# Reading a minibinder interface: an integron gene cassette protein

The starting design was a helical minibinder of 87 residues, resting its third and fourth helices against an integron gene cassette protein.

Target sequence: MSRSNCWEFKRCGREPYGAKAQTLGVCPAATERRLDGVHGGRNSGRACWVVAGTFCRGEVQGTYADKEHRCSQCDFFLRVREEHGREMHDPIALRRILDE

Starting binder sequence: SRISRIARRVYRIIERSKKLPPSVKREFRRQFGKVLRKLLRMGDFDRAERFVEDVLALLEKSISERDVRIIIEQLIFFDFMLDNYNW

Structure prediction before any mutation:
């Protein structure tokens, strides 16, 4: 219970029924089930950095390149990394799951 | 070894592509090689094997410029993560 998903940590409002979900759309990290349970999260909420189309800073468009630069410097990503250390899943392995 | 065999196939797919700009091919080779060398230097051969298998599987599904750039970005992220495992 103590492990937050990205939308809980960032309070972005883009989770289902969140304050910004209707105007900006529900964040894909909050609906992508293929990574459910990864790093102890719900849906892709603790693996959001591999999910395309997440909307973390109010930007309307994000490419995978733009997203990746932000995620490597993101305080949420860094927290998940610190919490899991060597147990953290490889990005390429997570990407393969999403590509199935 | 199986790791070397799969890595050679990955390199061949990239080199033979007519869809990819030369700069994308160079960046892919650089980043893929960088992650693989780190895994091998760490002695984590099971992880290195899974890594090359996963990259091959992604390329076999699509070698479009868009999809290869996504893979490159994840390789860069992986390289960053591996630096944090050197504690």
């Amino acid at each position: 219970m103590s492990r937050s998903n990205c939308w809980e940590f960032k309070r972005c409002g883009r989770e289902p029924y969140g304050a910004k979900a209707q105007t900006l759309g529900v964040c894909p990290a909050a609906t992508e089930r293929r990574l459910d349970g990864v790093h102890g999260g719900r849906n892709s909420g603790r693996a959001c950095w591999v999910v395309a189309g997440t909307f973390c800073r109010g930007e309307v468009q994000g490419t995978y390149a733009d997203k990746e630069h932000r995620c490597s410097q993101c305080d949420f990503f860094l927290r998940v990394r610190e919490e899991h250390g060597r147990e953290m899943h490889d990005p390429i392995a997570l990407r393969r799951i999403l590509d199935e | 070894s199986r790791i070397s065999r799969i890595a050679r196939r990955v390199y061949r797919i990239i080199e033979r592509s007519k869809k990819l700009p030369p700069s994308v091919k160079r960046e892919f080779r650089r980043q893929f090689g960088k992650v693989l060398r780190k895994l091998l230097r760490m002695g984590d051969f099971d992880r290195a094997e899974r890594f090359v298998e996963d990259v091959l599987a992604l390329l076999e599904k699509s070698i479009s410029e868009r999809d290869v750039r996504i893979i490159i970005e994840q390789l860069i992220f992986f390289d960053f993560m591996l630096d944090n495992y050197n504690w």

Helix 3 ran along the target's C-terminal helix, from I92 to D99. Helix 4 covered the target's P91 and reached across to W49, E68 and F77.

All structures here were predicted, and every binding outcome was computed from them, not measured. Substitutions were always in the binder, and each variant was compared with the template, the best design up to that point.

## 1. E73D, Q74H, L75H and F80M

On helix 4, E73 lay against the target's A65 and E68, Q74 against P91 and L75 against I92, while F80 only grazed the surface. One would expect this variant to bind about as tightly as the template, which was retained.

H74 reached further, to the target's V50, Y64, I92 and R95, and M80 settled on S72 and F77, but D73 sat near the like-charged E68. Gains and costs may have cancelled.

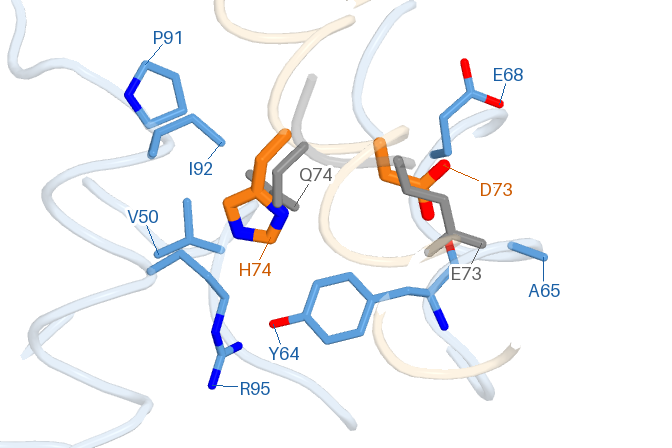
Q74H and E73D near the target's Y64, E68, P91 and R95, with old side chains gray, new ones orange and target residues blue. Dashes in these pictures mark polar contacts in a single prediction; the text follows the consensus of the predictions, so the two can differ.

## 2. R47G

R47, on helix 3, formed a salt bridge with the target's D90. When R47G was modeled, the complex was destabilized.

Glycine made no lasting contact. Losing the charge pair probably mattered, and glycine also tends to loosen helices.

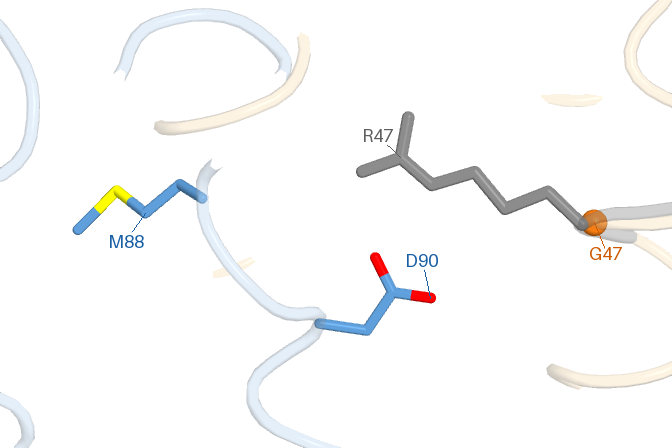
R47G beside the target's M88 and D90.

## 3. L58E

L58, further along helix 3, rested on the target's R95 and D99. The L58E variant was predicted to perform far worse than the template.

No reliable binding arrangement emerged. Glutamate might have paired with the target's R95, but it also put a charge near D99 and removed a nonpolar surface, which likely cost more.

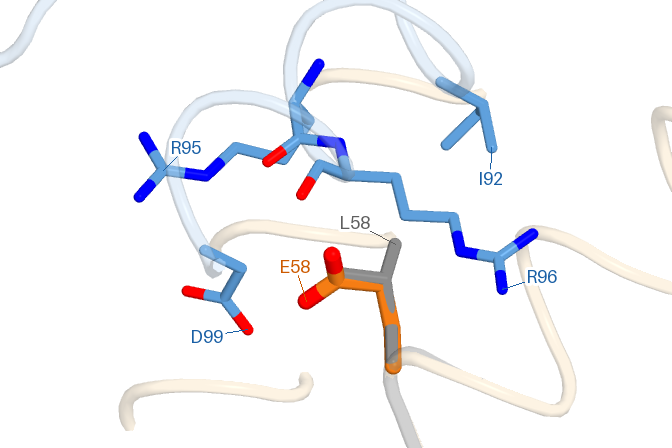
L58E, overlaid on the earlier design's pose, with the target's I92, R95, R96 and D99.

## 4. L75F

L75, on helix 4, touched the target's I92. Relative to the template, L75F made the predicted interaction neither stronger nor weaker, and it was not adopted.

Phenylalanine met the same residue, as histidine had in variant 1. This position appeared to tolerate a ring without profiting from it.

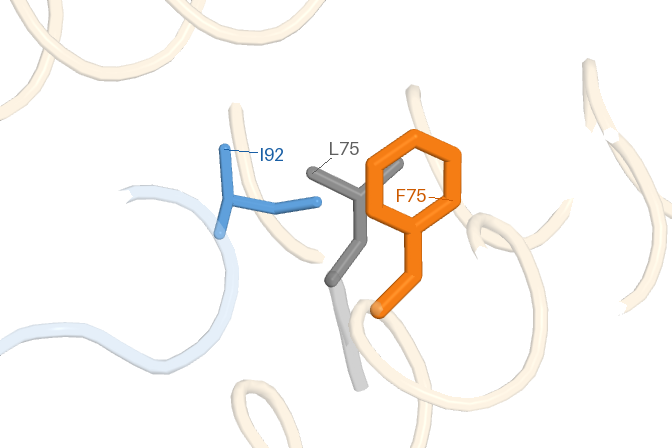
L75F next to the target's I92.

## 5. R47Q, E73K, M81R and N84E

R47 paired with the target's D90, E73 lay on A65 and E68, M81 covered M88 and P91, and the loop residue N84 touched the target's R81. One would expect this variant to bind more weakly than the template.

Its placement was too uncertain to read contacts from. Removing a salt bridge and setting arginine on a nonpolar patch were both plausible causes.

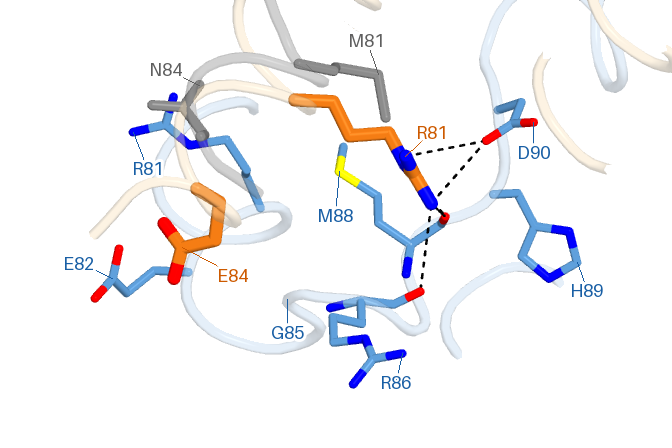
M81R and N84E near the target's R81, R86, M88 and D90.

## 6. E53Q

E53, on helix 3, only brushed the target's R96. When E53Q was modeled, the complex was essentially unaffected, and the template stood.

Glutamine had no steady partner, suggesting that this peripheral charge contributed little.

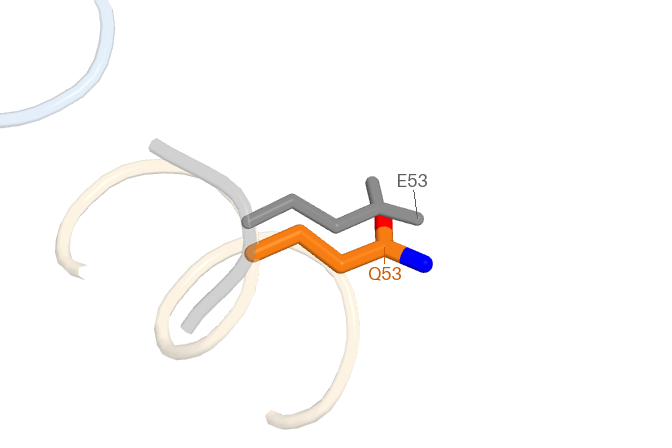
E53Q, with no target residue close enough to be drawn.

## 7. D54P

D54, in helix 3, lay against the target's R96 and formed a salt bridge with it. The D54P variant performed far worse than the template in the prediction.

The binder found no convincing position. Proline lacks both the charge and the backbone NH, so it probably disrupted the bridge and the helix together.

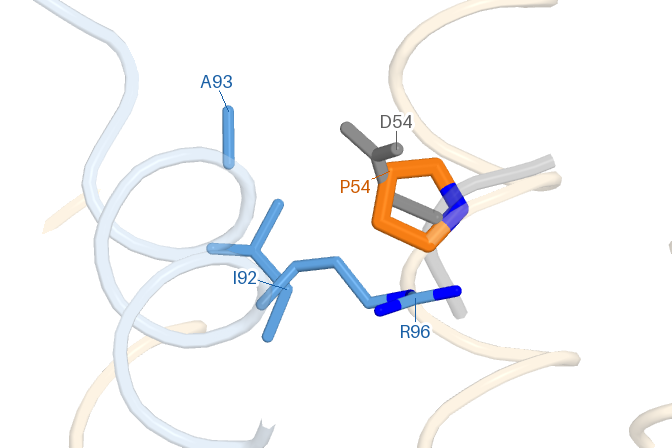
D54P near the target's I92, A93 and R96.

## 8. F77M

The binder's F77, on helix 4, sat in a pocket formed by the target's W49, E68, C71, S72, F77 and P91, with a backbone hydrogen bond to E68. F77M made the predicted interaction much stronger, and this variant became the template.

Methionine kept the pocket contacts except those with E68. Meanwhile, the binder's L58 reached the target's I92, and Q74 met R95 and hydrogen-bonded to the W49 backbone. A slim, flexible side chain probably fitted better than a rigid ring, letting both helices settle.

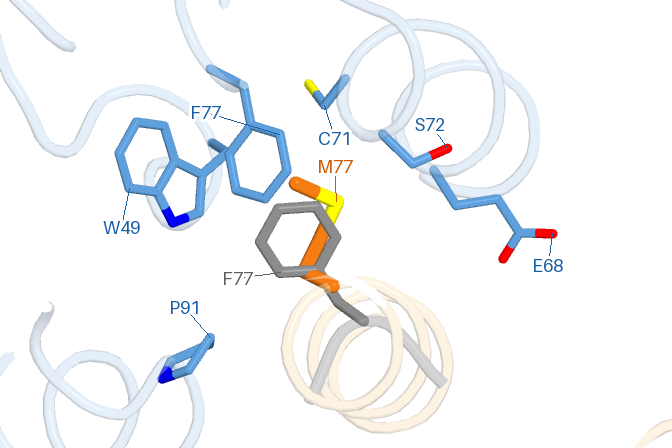
F77M among the target's W49, E68, C71, S72, F77 and P91.

## 9. D44E, A57W, Q74A and I76V

The loop residue D44 had no steady partner, and A57 touched the target's R96. Q74 hydrogen-bonded to the target's W49 backbone and touched V50, P91 and R95, while I76 lay on E68. One would expect this variant to bind more tightly than the template, and all four substitutions were carried forward.

The longer E44 formed a salt bridge with the target's R86, whose backbone also gained a hydrogen bond from the binder's R47. W57 spread across the target's R96, D99 and E100. A74 kept only P91, and V76 stayed on E68. The additions seemingly outweighed the losses, though credit could not be assigned to one substitution.

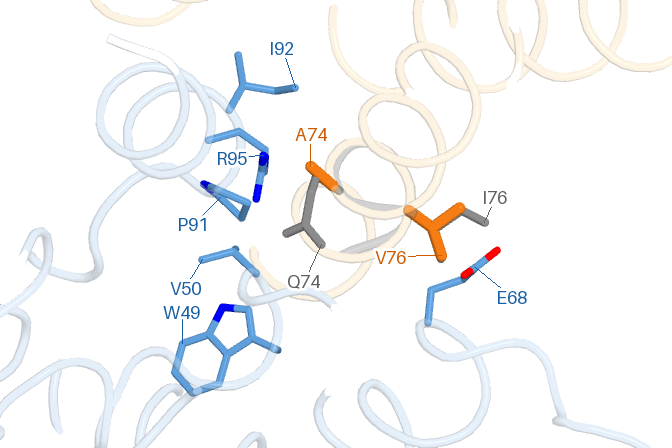
Q74A and I76V near the target's W49, V50, E68, P91 and R95.

## 10. F51L, E53I, V76H and F78M

F51 touched the target's I92, E53 skimmed R96, V76 lay on E68, and F78 covered D90, P91 and I92. When this variant was modeled, the complex was destabilized.

L51 and I53 kept their predecessors' partners, and H76 shifted to the target's R70 and S72. M78 lost I92, and the binder's R50 came near the target's R96. Thinner packing and repulsion may both have contributed.

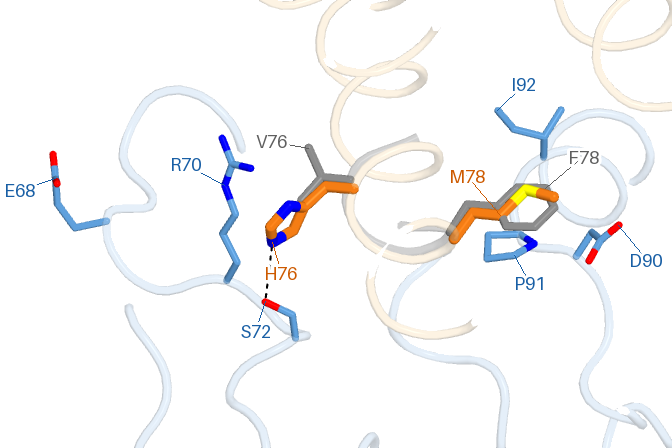
F78M and V76H with the target's E68, R70, S72, D90, P91 and I92.

## 11. W57D

W57 lay across the target's R96, D99 and E100. The W57D variant was predicted to perform worse than the template.

Aspartate gained a salt bridge to R96 but left D99 and E100, and the binder's R47 lost its bond to the target's R86 backbone. Broad coverage appeared more valuable here than another charge pair.

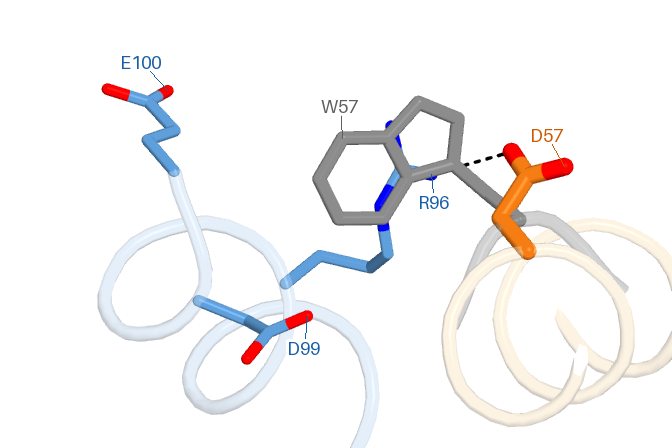
W57D facing the target's R96, D99 and E100.

## 12. I70L, M77F, F78L and M81L

I70 touched the target's R95, M77 filled the W49 pocket, F78 spanned D90 to I92, and M81 covered M88, D90 and P91. These substitutions made the predicted interaction much weaker.

L70 added the target's A52 and F77 re-entered the pocket, but L78 kept only P91 and L81 left D90. The binder's E44 and R47 both lost their salt bridges. Although every replacement was hydrophobic, the altered shapes probably shifted the interface.

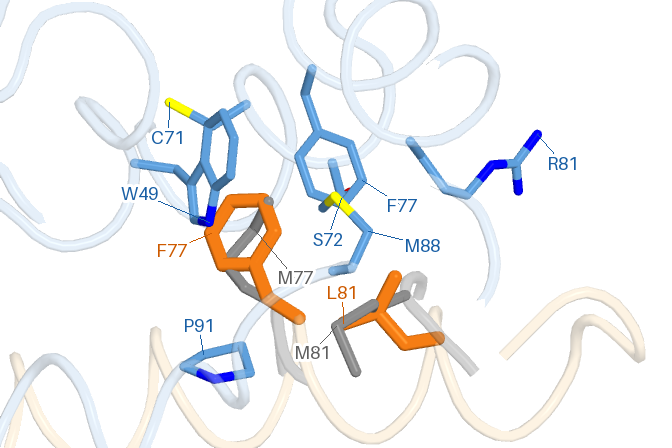
M77F and M81L with the target's W49, F77, R81, M88 and P91.

## 13. F51L, D54N, M77R and F80L

F51 touched the target's I92, D54 paired with R96, and M77 occupied the pocket. F80 by now rested on the target's S72 and F77, with a backbone hydrogen bond to R81. One would expect this variant to bind more weakly than the template.

L51 kept its partner, N54 offered R96 only a neutral hydrogen bond, and L80 left S72. Of the pocket residues, R77 touched just the target's W49 and F77. A charge probably suited that largely nonpolar site poorly, though its effect was not isolated.

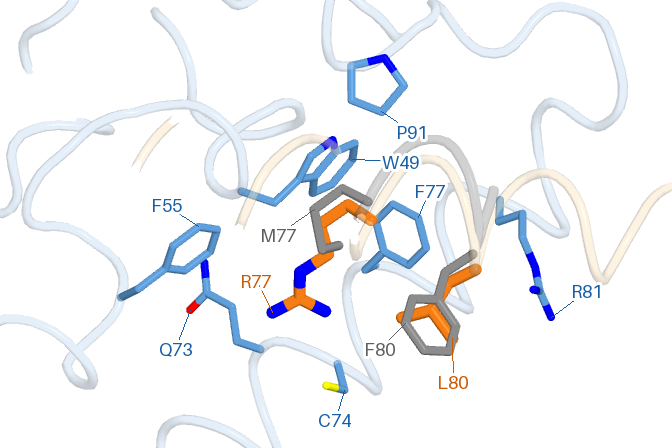
M77R and F80L near the target's W49, F55, F77, R81 and P91.

## 14. F78Y

F78, on helix 4, covered the target's D90, P91 and I92. When F78Y was modeled, the complex was greatly destabilized.

Tyrosine lost I92. The binder's R47 lost its bridge to the target's D90 and approached the like-charged R86, while L58 left I92 and M77 left C71. There was apparently no room for the added hydroxyl without disturbing the neighbors.

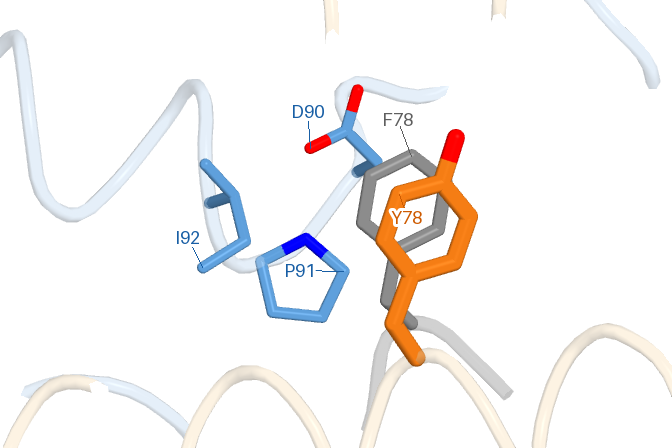
F78Y against the target's D90, P91 and I92.

## 15. D54E

D54 held its salt bridge with the target's R96. The D54E variant performed worse than the template in the prediction.

Glutamate touched the target's A93 and R96 but formed no bridge, and the binder's R47 lost its bond to the R86 backbone. The extra methylene probably carried the charge out of position.

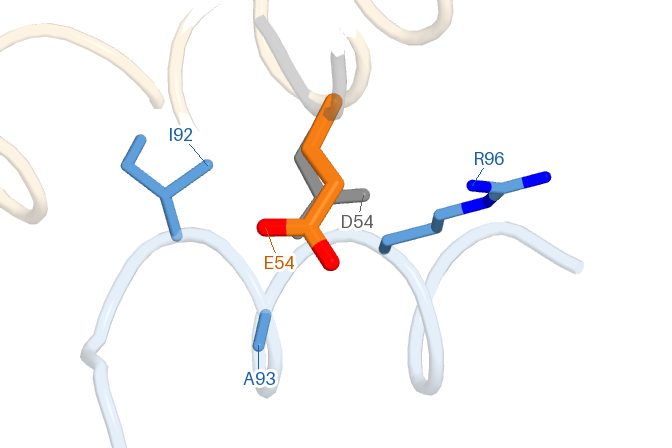
D54E near the target's I92, A93 and R96.

## 16. R47E, E53F, D54E and F80T

R47 engaged the target's D90 and the backbone of R86 and M88. E53 grazed R96, D54 paired with it, and F80 lay on the target's S72 and F77. Together, these substitutions made the predicted interaction much weaker.

F53 found no partner, and T80 kept the old contacts. E47 and E54 both sat near the target's D90, so repulsion likely compounded the loss of their salt bridges.

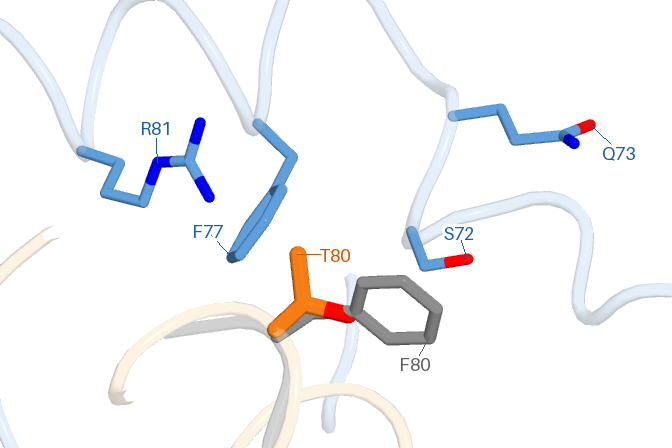
F80T beside the target's S72, Q73, F77 and R81.

## 17. D54L, I70W, M77F and M81I

D54 paired with the target's R96, I70 touched R95, M77 filled the pocket, and M81 covered M88, D90 and P91. One would expect this variant to bind far more weakly than the template.

No dependable complex was obtained, so contacts could not explain the result. Removing the aspartate and restoring the pocket phenylalanine were likely contributors, given the earlier single substitutions.

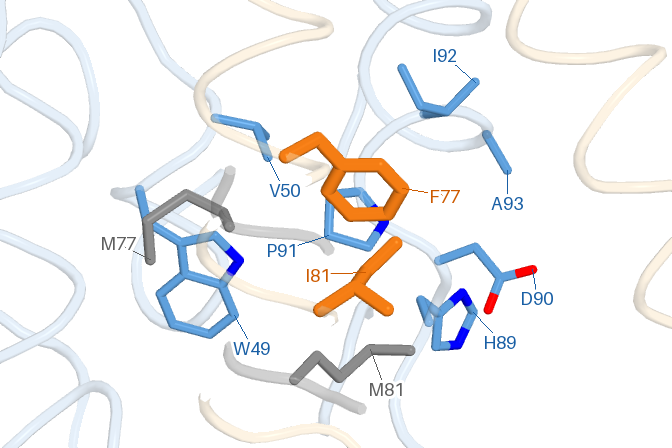
M77F and M81I, overlaid on the earlier design's pose, near the target's W49, V50, D90, P91 and I92.

## What this target wants from a binder

The best design was variant 9, carrying D44E, A57W, Q74A, I76V and F77M. It was predicted to bind far better than the starting design, with a confidently modeled interface.

Final binder sequence: SRISRIARRVYRIIERSKKLPPSVKREFRRQFGKVLRKLLRMGEFDRAERFVEDVLWLLEKSISERDVRIIIEALVMFDFMLDNYNW

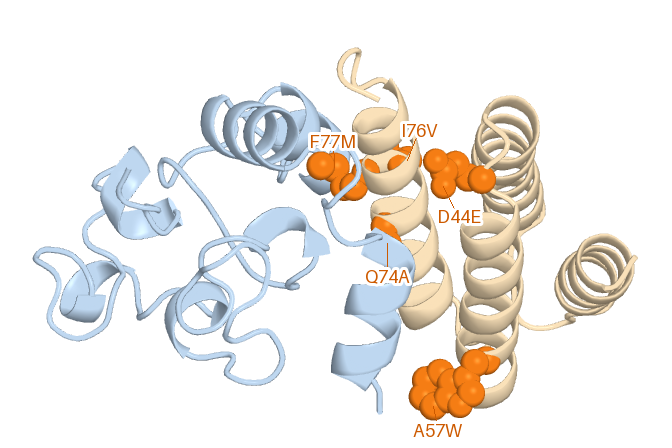
The final complex, with the target pale blue, the binder pale orange and side chains that differ from the start as orange spheres.

The predictions favored precisely shaped nonpolar side chains at the center: methionine at binder position 77 for the target's W49 pocket, phenylalanine at 78 over P91 and I92, and leucine at 58 against I92 and R95. Around these, they favored arginine at 47 for the target's D90, a short aspartate at 54 for R96, and a broad tryptophan at 57 over R96, D99 and E100. Glutamate at 44 added a bridge to the target's R86, although it was never tested alone. Binder positions 53 and 75 appeared tolerant.

The predictions argued against a ring at 77, charges at 58 or 77, acids crowding the target's D90, and proline or glycine in place of the salt-bridging residues of helix 3. Even conservative changes, such as a hydroxyl at 78 or an extra methylene at 54, weakened the modeled binding.